An arginine on a helix, surrounded by other positively charged side chains, marks the site where an antibody Fv is modelled against the bacterial divalent-cation tolerance protein CutA. Every structure and outcome here is computed, and none is measured in the lab.

Target: MKRQGSGGTRTGQRRRAIVVLVTAASERQADRIGRALVKSELAACVNILPGARSIFRWEGKLSQEREVLLIVKSRADLFGRLAAEVKRLHSYQVPEVIAVPISHGTADYLAWIQKTTHK

Starting Fv: VH: EVQLQESGPSLVKPSQTLSLTCSVTGDPEEAEDWSWIRKFPGNKLEYMGYILHNGSTTYHPSLKSRISITRDTSKNQHYLQLSSVTTEDTATYYCANLRGDYWGEGTLVTVSA VL: DIVLTQSPATLSVTPGDSVSLSCRASQSVEVALHWYQQKSHESPRLLIKYADLRESGIPSRFSGSGSGTDFTLSINSVETEDFGMYFCQQSFKKPWTFGGGTKLEIK

Predicted starting complex, target first:
Amino acid sequence: MKRQGSGGTRTGQRRRAIVVLVTAASERQADRIGRALVKSELAACVNILPGARSIFRWEGKLSQEREVLLIVKSRADLFGRLAAEVKRLHSYQVPEVIAVPISHGTADYLAWIQKTTHK
Amino acid sequence: EVQLQESGPSLVKPSQTLSLTCSVTGDPEEAEDWSWIRKFPGNKLEYMGYILHNGSTTYHPSLKSRISITRDTSKNQHYLQLSSVTTEDTATYYCANLRGDYWGEGTLVTVSA
Amino acid sequence: DIVLTQSPATLSVTPGDSVSLSCRASQSVEVALHWYQQKSHESPRLLIKYADLRESGIPSRFSGSGSGTDFTLSINSVETEDFGMYFCQQSFKKPWTFGGGTKLEIK
Repeated sequence: MKRQGSGGTRTGQRRRAIVVLVTAASERQADRIGRALVKSELAACVNILPGARSIFRWEGKLSQEREVLLIVKSRADLFGRLAAEVKRLHSYQVPEVIAVPISHGTADYLAWIQKTTHK
Repeated sequence: EVQLQESGPSLVKPSQTLSLTCSVTGDPEEAEDWSWIRKFPGNKLEYMGYILHNGSTTYHPSLKSRISITRDTSKNQHYLQLSSVTTEDTATYYCANLRGDYWGEGTLVTVSA
Repeated sequence: DIVLTQSPATLSVTPGDSVSLSCRASQSVEVALHWYQQKSHESPRLLIKYADLRESGIPSRFSGSGSGTDFTLSINSVETEDFGMYFCQQSFKKPWTFGGGTKLEIK
């Protein structure tokens, strides 16, 4: 145990940077959600990518929708509050809010995520 | 600094429609989802409803047949209409943003003959 | 509707005391629980969002805790400007609801 490891402690694991994927029904909704997350300090950054084609099965039918993808950079310990804010603002009853840990990032960028999100 | 101000009549007769305007001044950022909340005598607060930036509205179920929240983005105003009022609608009415970090001063509306 | 029950209804304290205000939800609201202060003749003021995230500009003597059904607002060393009403509010399930409030008053 020779390294002070990011991700090697329970505190470091809870504050681990994550990417959260959110889909929105429109660019306007995506813009609104992204702004709210950043302004409330629940996210450091939100990228908004229009033009997603979502293919899924719903009530036994194959469905397709045009959606907008939000790529959200935040912290693991903020995910619950981030998801709650997305749900408050989203037009869907069950919006897609899923996360993956950031396994690697440049030190300056990861530090920026920590400084820019709620303590 | 964002400032919100409610305006409208302070006295409304039963069965009429209560109409209030919330005017937003300063430099509001992108917090353009707006709410109406009222406080009854006895300090009970009720979240009446809200309007999202895309025009979608959500209303308290007990008010759904009587309430309308609308907005005019060119005037930085949003509006509350509550039809068929009774004396039980007497309250202080507040506008606020959805996040609840900006509130108007509140306006007392009395429903009385 | 989710009922939020605040206790005590009234809390009489001397400036400098530390106090805790309770908000209990009739069913889980996860972390979607917020705290407001309302002084006489003023509008509500957001103190704490999402159970424990202190709003910008709020003194550090205010803190929140809890999740699910049991939530606490703590005021460490009450100051004279802290007297007034405190309300909890949930944004987990529509309709969104407020608690009945706790009055913090000078002893």

Numbering is sequential along each chain and follows no antibody scheme. Binder residues are labelled heavy-chain or light-chain; the others, including that arginine, R81, belong to the target.

The first candidate is heavy-chain E29I/H53D. The original glutamate grazes target K39, and the histidine rests against R28, Q29 and R32. For this variant, the predicted strength of binding shrinks. No reliable pose emerges. Giving up the histidine's packing without compensation may be the cost.

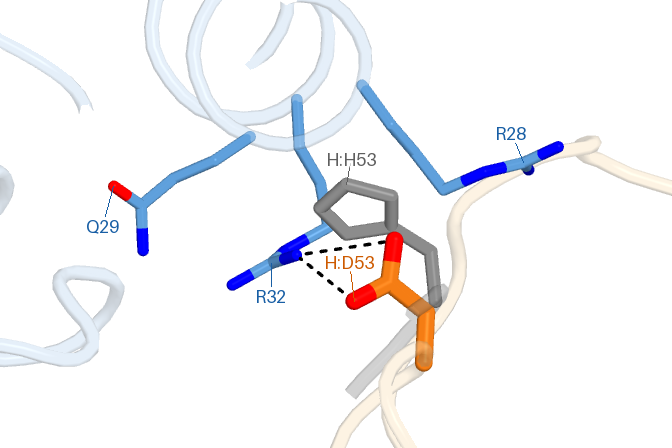
Heavy-chain H53D beside target R28, Q29 and R32, with the old side chain gray, the new one orange and target residues blue. These views use one predicted model apiece and draw its polar contacts as dashes; a bond that most other predictions lack is treated as absent in the text.

The starting Fv remains the current lead and receives heavy-chain Y50P with light-chain L53G. The tyrosine has no stable contact, while the leucine lies against target L42, R81 and H118. The computed outcome is a large loss of binding. The placement is uncertain; glycine presumably removes packing, and proline could distort its loop.

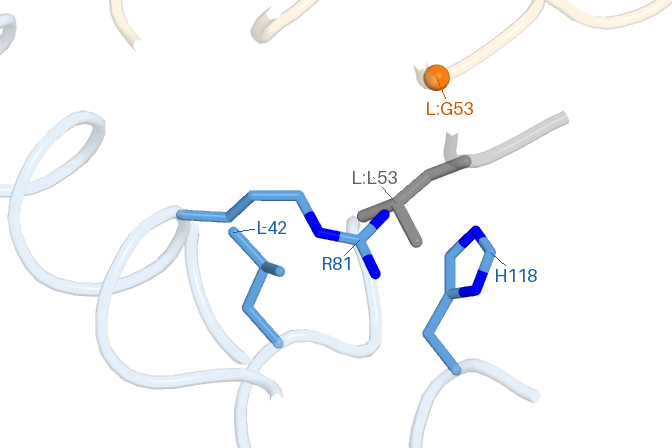
Light-chain L53G with target L42, R81 and H118.

Heavy-chain A31P/H53Q comes with light-chain A51S/L53T. This replaces the same histidine and leucine, plus alanines that brush target R32 and R81 respectively. In the model, the set seems to diminish affinity sharply. There is no dependable pose, though threonine may cover the leucine's patch poorly.

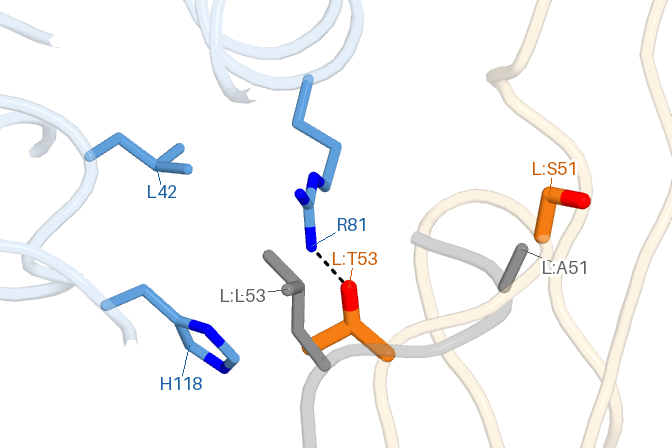
Light-chain A51S/L53T near target L42, R81 and H118.

Heavy-chain E30D/L52Y/N54D changes residues with no lasting hold on the target. Compared with the current lead, this binder shows essentially no change in predicted affinity, and it is not kept. Heavy-chain Y52 meets target S91, and heavy-chain D30 skims R32, R35 and K39. Heavy-chain L98 leaves R88, while heavy-chain R99 escapes the like charge of R32. Small gains and losses may cancel.

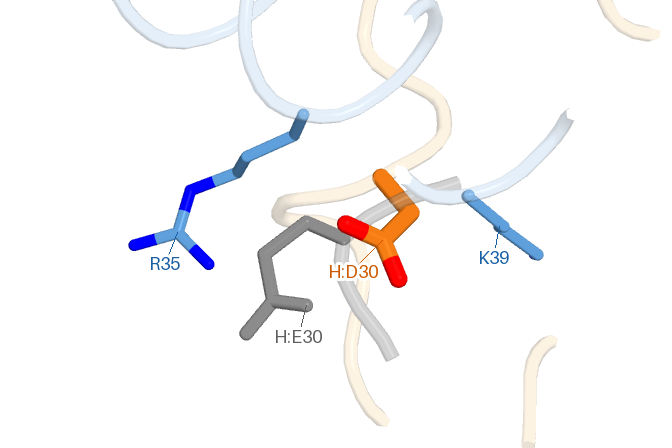
Heavy-chain E30D with target R35 and K39.

Heavy-chain E30Y/L52A, again at positions without stable contacts, is paired with light-chain Y50M. That tyrosine lies against target R81, A84 and E85, hydrogen-bonds to E85 and R88, and has a backbone hydrogen bond with R81. With these mutations, the binder is expected to bind far less avidly. No clear pose forms, plausibly because methionine supplies neither ring nor hydroxyl.

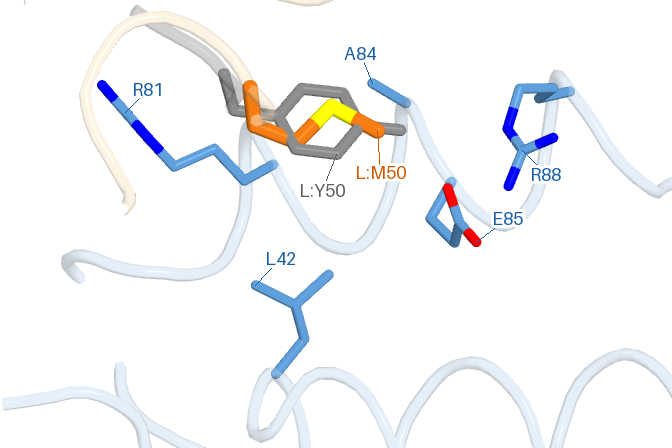
Light-chain Y50M among target R81, A84, E85 and R88.

Heavy-chain D33R replaces an aspartate salt-bridged to target R32. Alongside it, light-chain L53S/R54L/S91D alters the leucine by L42, an arginine with a backbone hydrogen bond to H118, and a serine grazing R88. Modelled binding strength falls steeply. The pose is unresolved, but an arginine facing R32 is one likely source of repulsion.

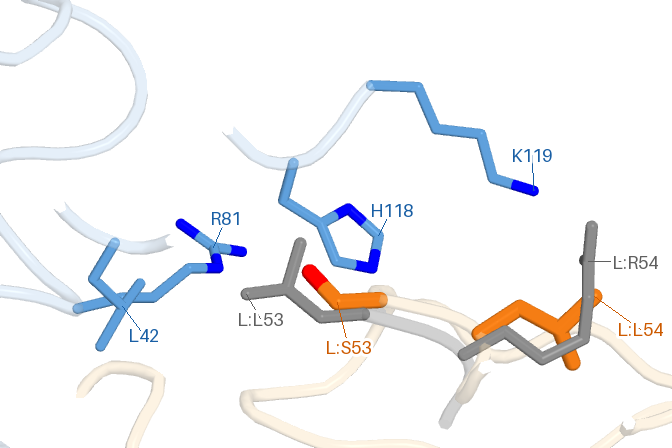
Light-chain L53S/R54L, overlaid on the current lead's pose, with target L42, R81, H118 and K119.

Heavy-chain Y102F and light-chain S91G change residues that only brush target K39 and R88 respectively. The predicted result is a large loss of binding. No trustworthy pose remains, and such faint contacts do not explain the drop.

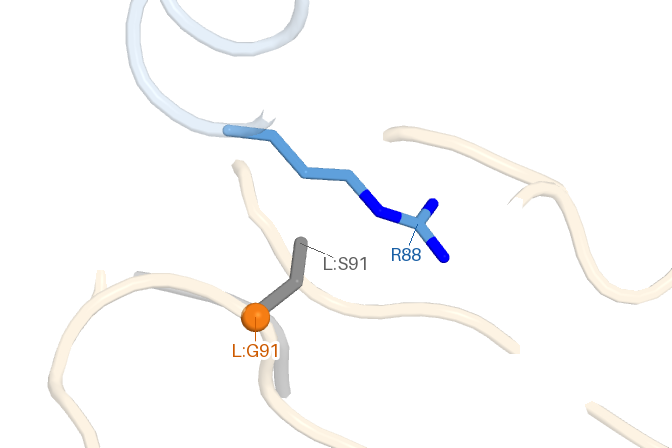
Light-chain S91G beside target R88.

Another candidate puts Y50Q in both chains. The heavy-chain tyrosine has no regular target partner, whereas the light-chain one engages R81, A84, E85 and R88. The pair seems to diminish computed affinity greatly. The complex is poorly defined; glutamine can hydrogen-bond, but probably cannot replace the light-chain ring's broad surface.

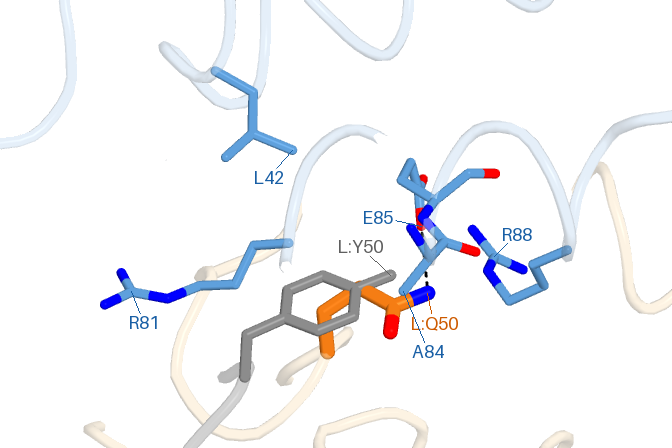
Light-chain Y50Q among target R81, A84, E85 and R88.

Heavy-chain D33L/N54R/L98F alters the aspartate paired with target R32, an unengaged asparagine and a leucine against R88, while light-chain L53I reshapes the contact with L42, R81 and H118. Relative to the current lead, this binder shows a large loss of predicted affinity. It cannot be placed reliably. The missing salt bridge or a poorer hydrophobic fit could be responsible.

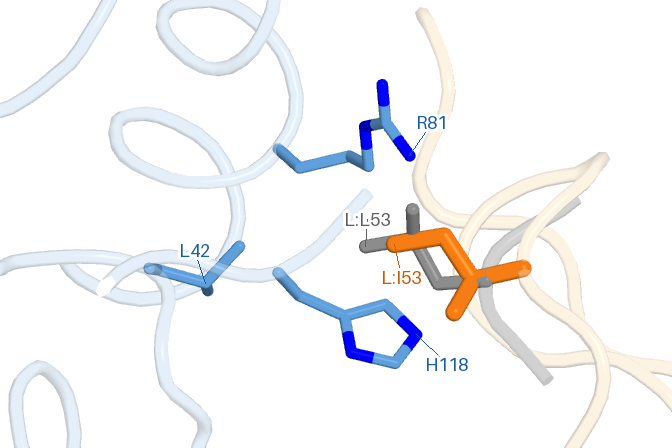
Light-chain L53I with target L42, R81 and H118.

Heavy-chain E32N/N54G joins light-chain Y50Q. The glutamate grazes target R32, the asparagine has no stable contact, and the tyrosine sits on the helix bearing R81. The model suggests this binder may well bind far less avidly. No firm pose results, and suspicion again falls on the lost tyrosine, although it is not changed alone.

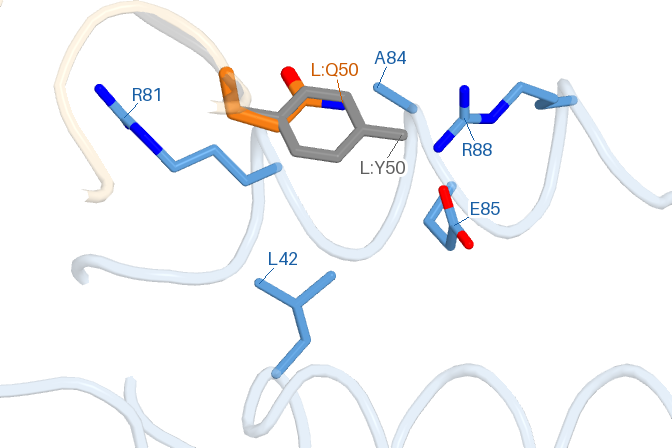
Light-chain Y50Q, overlaid on the current lead's pose, with target R81, A84, E85 and R88.

Heavy-chain E29I/L52M is combined with light-chain S91T. The glutamate skims target K39, the leucine has no consistent partner, and the serine skims R88. For this variant, predicted binding strength grows, and it becomes the current lead. Heavy-chain M52 now reaches L89 and light-chain T91 presses against R88, while heavy-chain I29 makes no stable contact. Heavy-chain R99 is no longer near R32. Added packing on neighbouring helix residues probably helps.

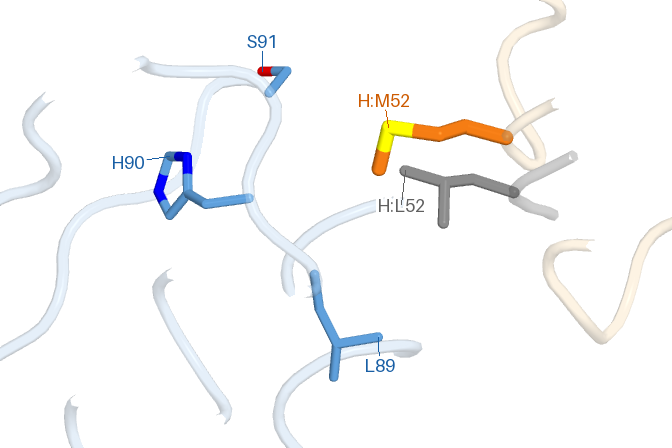
Heavy-chain L52M with target L89, H90 and S91.

On that background comes heavy-chain E32D/W34L/H53D/R99L. The glutamate brushes target R32, the tryptophan is unengaged, the histidine lies on R28, Q29 and R32, and the arginine sits near the like-charged K39. The computed outcome is a gain in binding, so all four are carried forward. Heavy-chain D32 forms a salt bridge with R28, and heavy-chain L99 settles against E85 and L89. Heavy-chain D53 only grazes S26 and Q29, and heavy-chain L34 stays unengaged.

Elsewhere, heavy-chain D27 pairs with R35 and heavy-chain I29 meets R28 and D31. Heavy-chain A31 loses a backbone hydrogen bond with R32, and heavy-chain R71 no longer sits near R28. Better charge matching and new packing plausibly outweigh the losses. The current lead now holds both mutations of the first candidate, which suggests their effect depends on context.

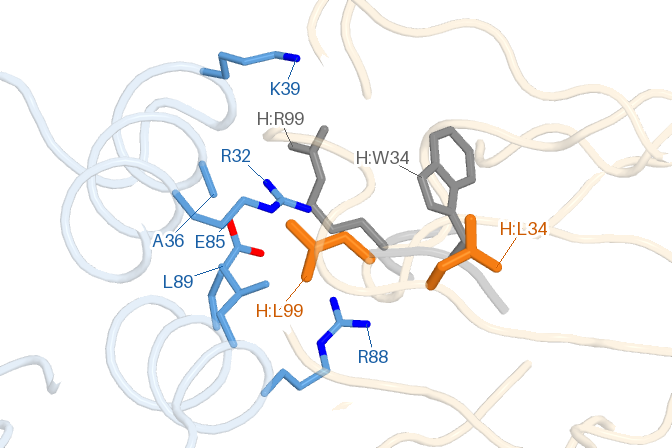
Heavy-chain W34L/R99L with target R32, K39, E85, R88 and L89.

Light-chain F92N/W96Y replaces a phenylalanine without stable contacts and a tryptophan lying against target R88. The pair seems to enhance predicted affinity and joins the current lead. The asparagine just reaches K87 and the new tyrosine only grazes R88. Light-chain K49 gains a hydrogen bond to S40, while light-chain Y50 loses one to the backbone of E85. These contacts do not clearly explain the gain.

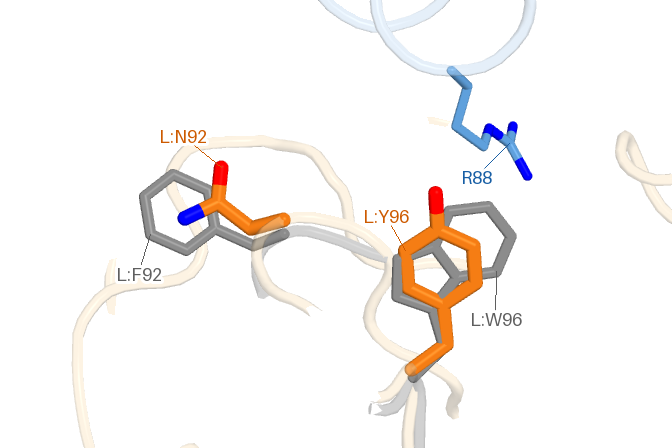
Light-chain F92N/W96Y beside target R88.

Heavy-chain M52V accompanies light-chain K49H/Y50F. The methionine touches target L89, the lysine hydrogen-bonds to S40, and the tyrosine still hydrogen-bonds to E85 and R88. Against the current lead, this binder shows a large loss of modelled affinity. Phenylalanine keeps the ring's packing and the backbone bond with R81, but lacks the bonds to E85 and R88. Histidine merely brushes S40, valine meets target S91 instead of L89, and heavy-chain L98 loses a backbone hydrogen bond with R88. The lost hydrogen bonds likely contribute, though no single mutation can be blamed.

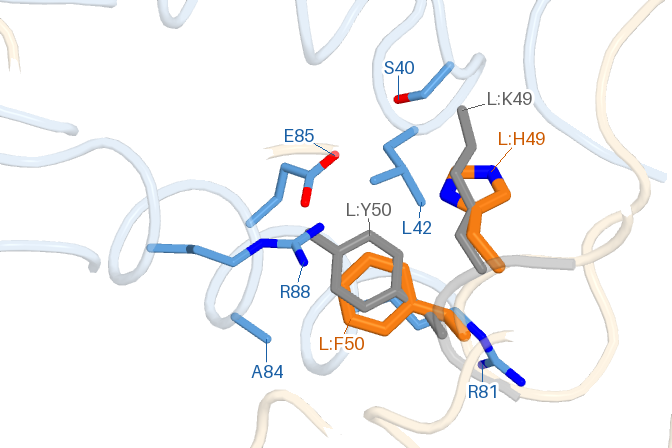
Light-chain K49H/Y50F with target S40, R81, E85 and R88.

Heavy-chain D33E with light-chain D52L/L53R changes the aspartates salt-bridged to target R32 and R81 respectively, and the leucine against L42, R81 and H118. With these mutations, the binder is predicted to bind much less avidly. No convincing pose is found. Removing an acid and adding a base beside R81 probably turns attraction into repulsion.

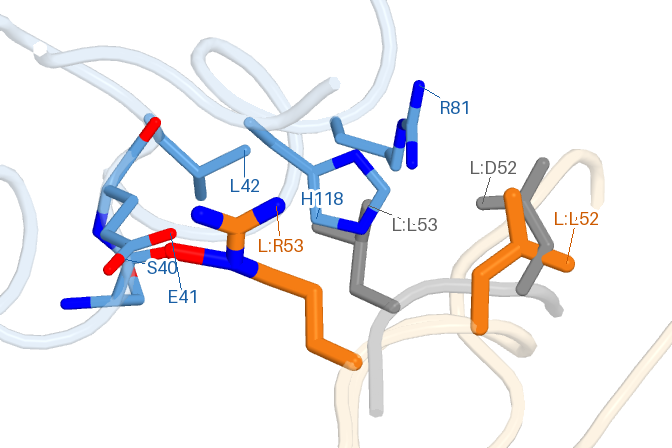
Light-chain D52L/L53R with target L42, R81 and H118.

The best design overall carries heavy-chain E29I/E32D/W34L/L52M/H53D/R99L and light-chain S91T/F92N/W96Y. Its interface is confidently modelled, and its predicted binding is far better than that of the starting Fv.

Final Fv: VH: EVQLQESGPSLVKPSQTLSLTCSVTGDPIEADDLSWIRKFPGNKLEYMGYIMDNGSTTYHPSLKSRISITRDTSKNQHYLQLSSVTTEDTATYYCANLLGDYWGEGTLVTVSA VL: DIVLTQSPATLSVTPGDSVSLSCRASQSVEVALHWYQQKSHESPRLLIKYADLRESGIPSRFSGSGSGTDFTLSINSVETEDFGMYFCQQTNKKPYTFGGGTKLEIK

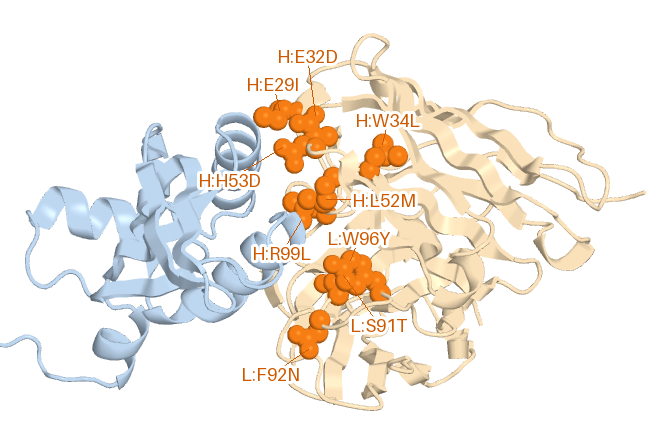
The final complex, with the target pale blue, the binder pale orange and side chains that differ from the start as orange spheres.

Against CutA, the predictions favor acids facing the basic residues: heavy-chain D27, E30, D32 and D33 opposite target R35, K39, R28 and R32 respectively, and light-chain D52 opposite R81. Around R81 they favor light-chain Y50, with both ring and hydroxyl, and light-chain L53. Every candidate replacing either fares far worse in the model, though always with other mutations present.

They also favor hydrophobic side chains at heavy-chain M52 and L99 against target L89, a compact light-chain T91 against R88, and hydrogen bonds from light-chain K49 to S40 and heavy-chain Y102 to K39. Because the mutations come in groups, these individual preferences are inferences. The predictions argue against placing positive charge near target R32, K39 or R81, giving up the existing salt bridges, or trimming the side chains packed around R81.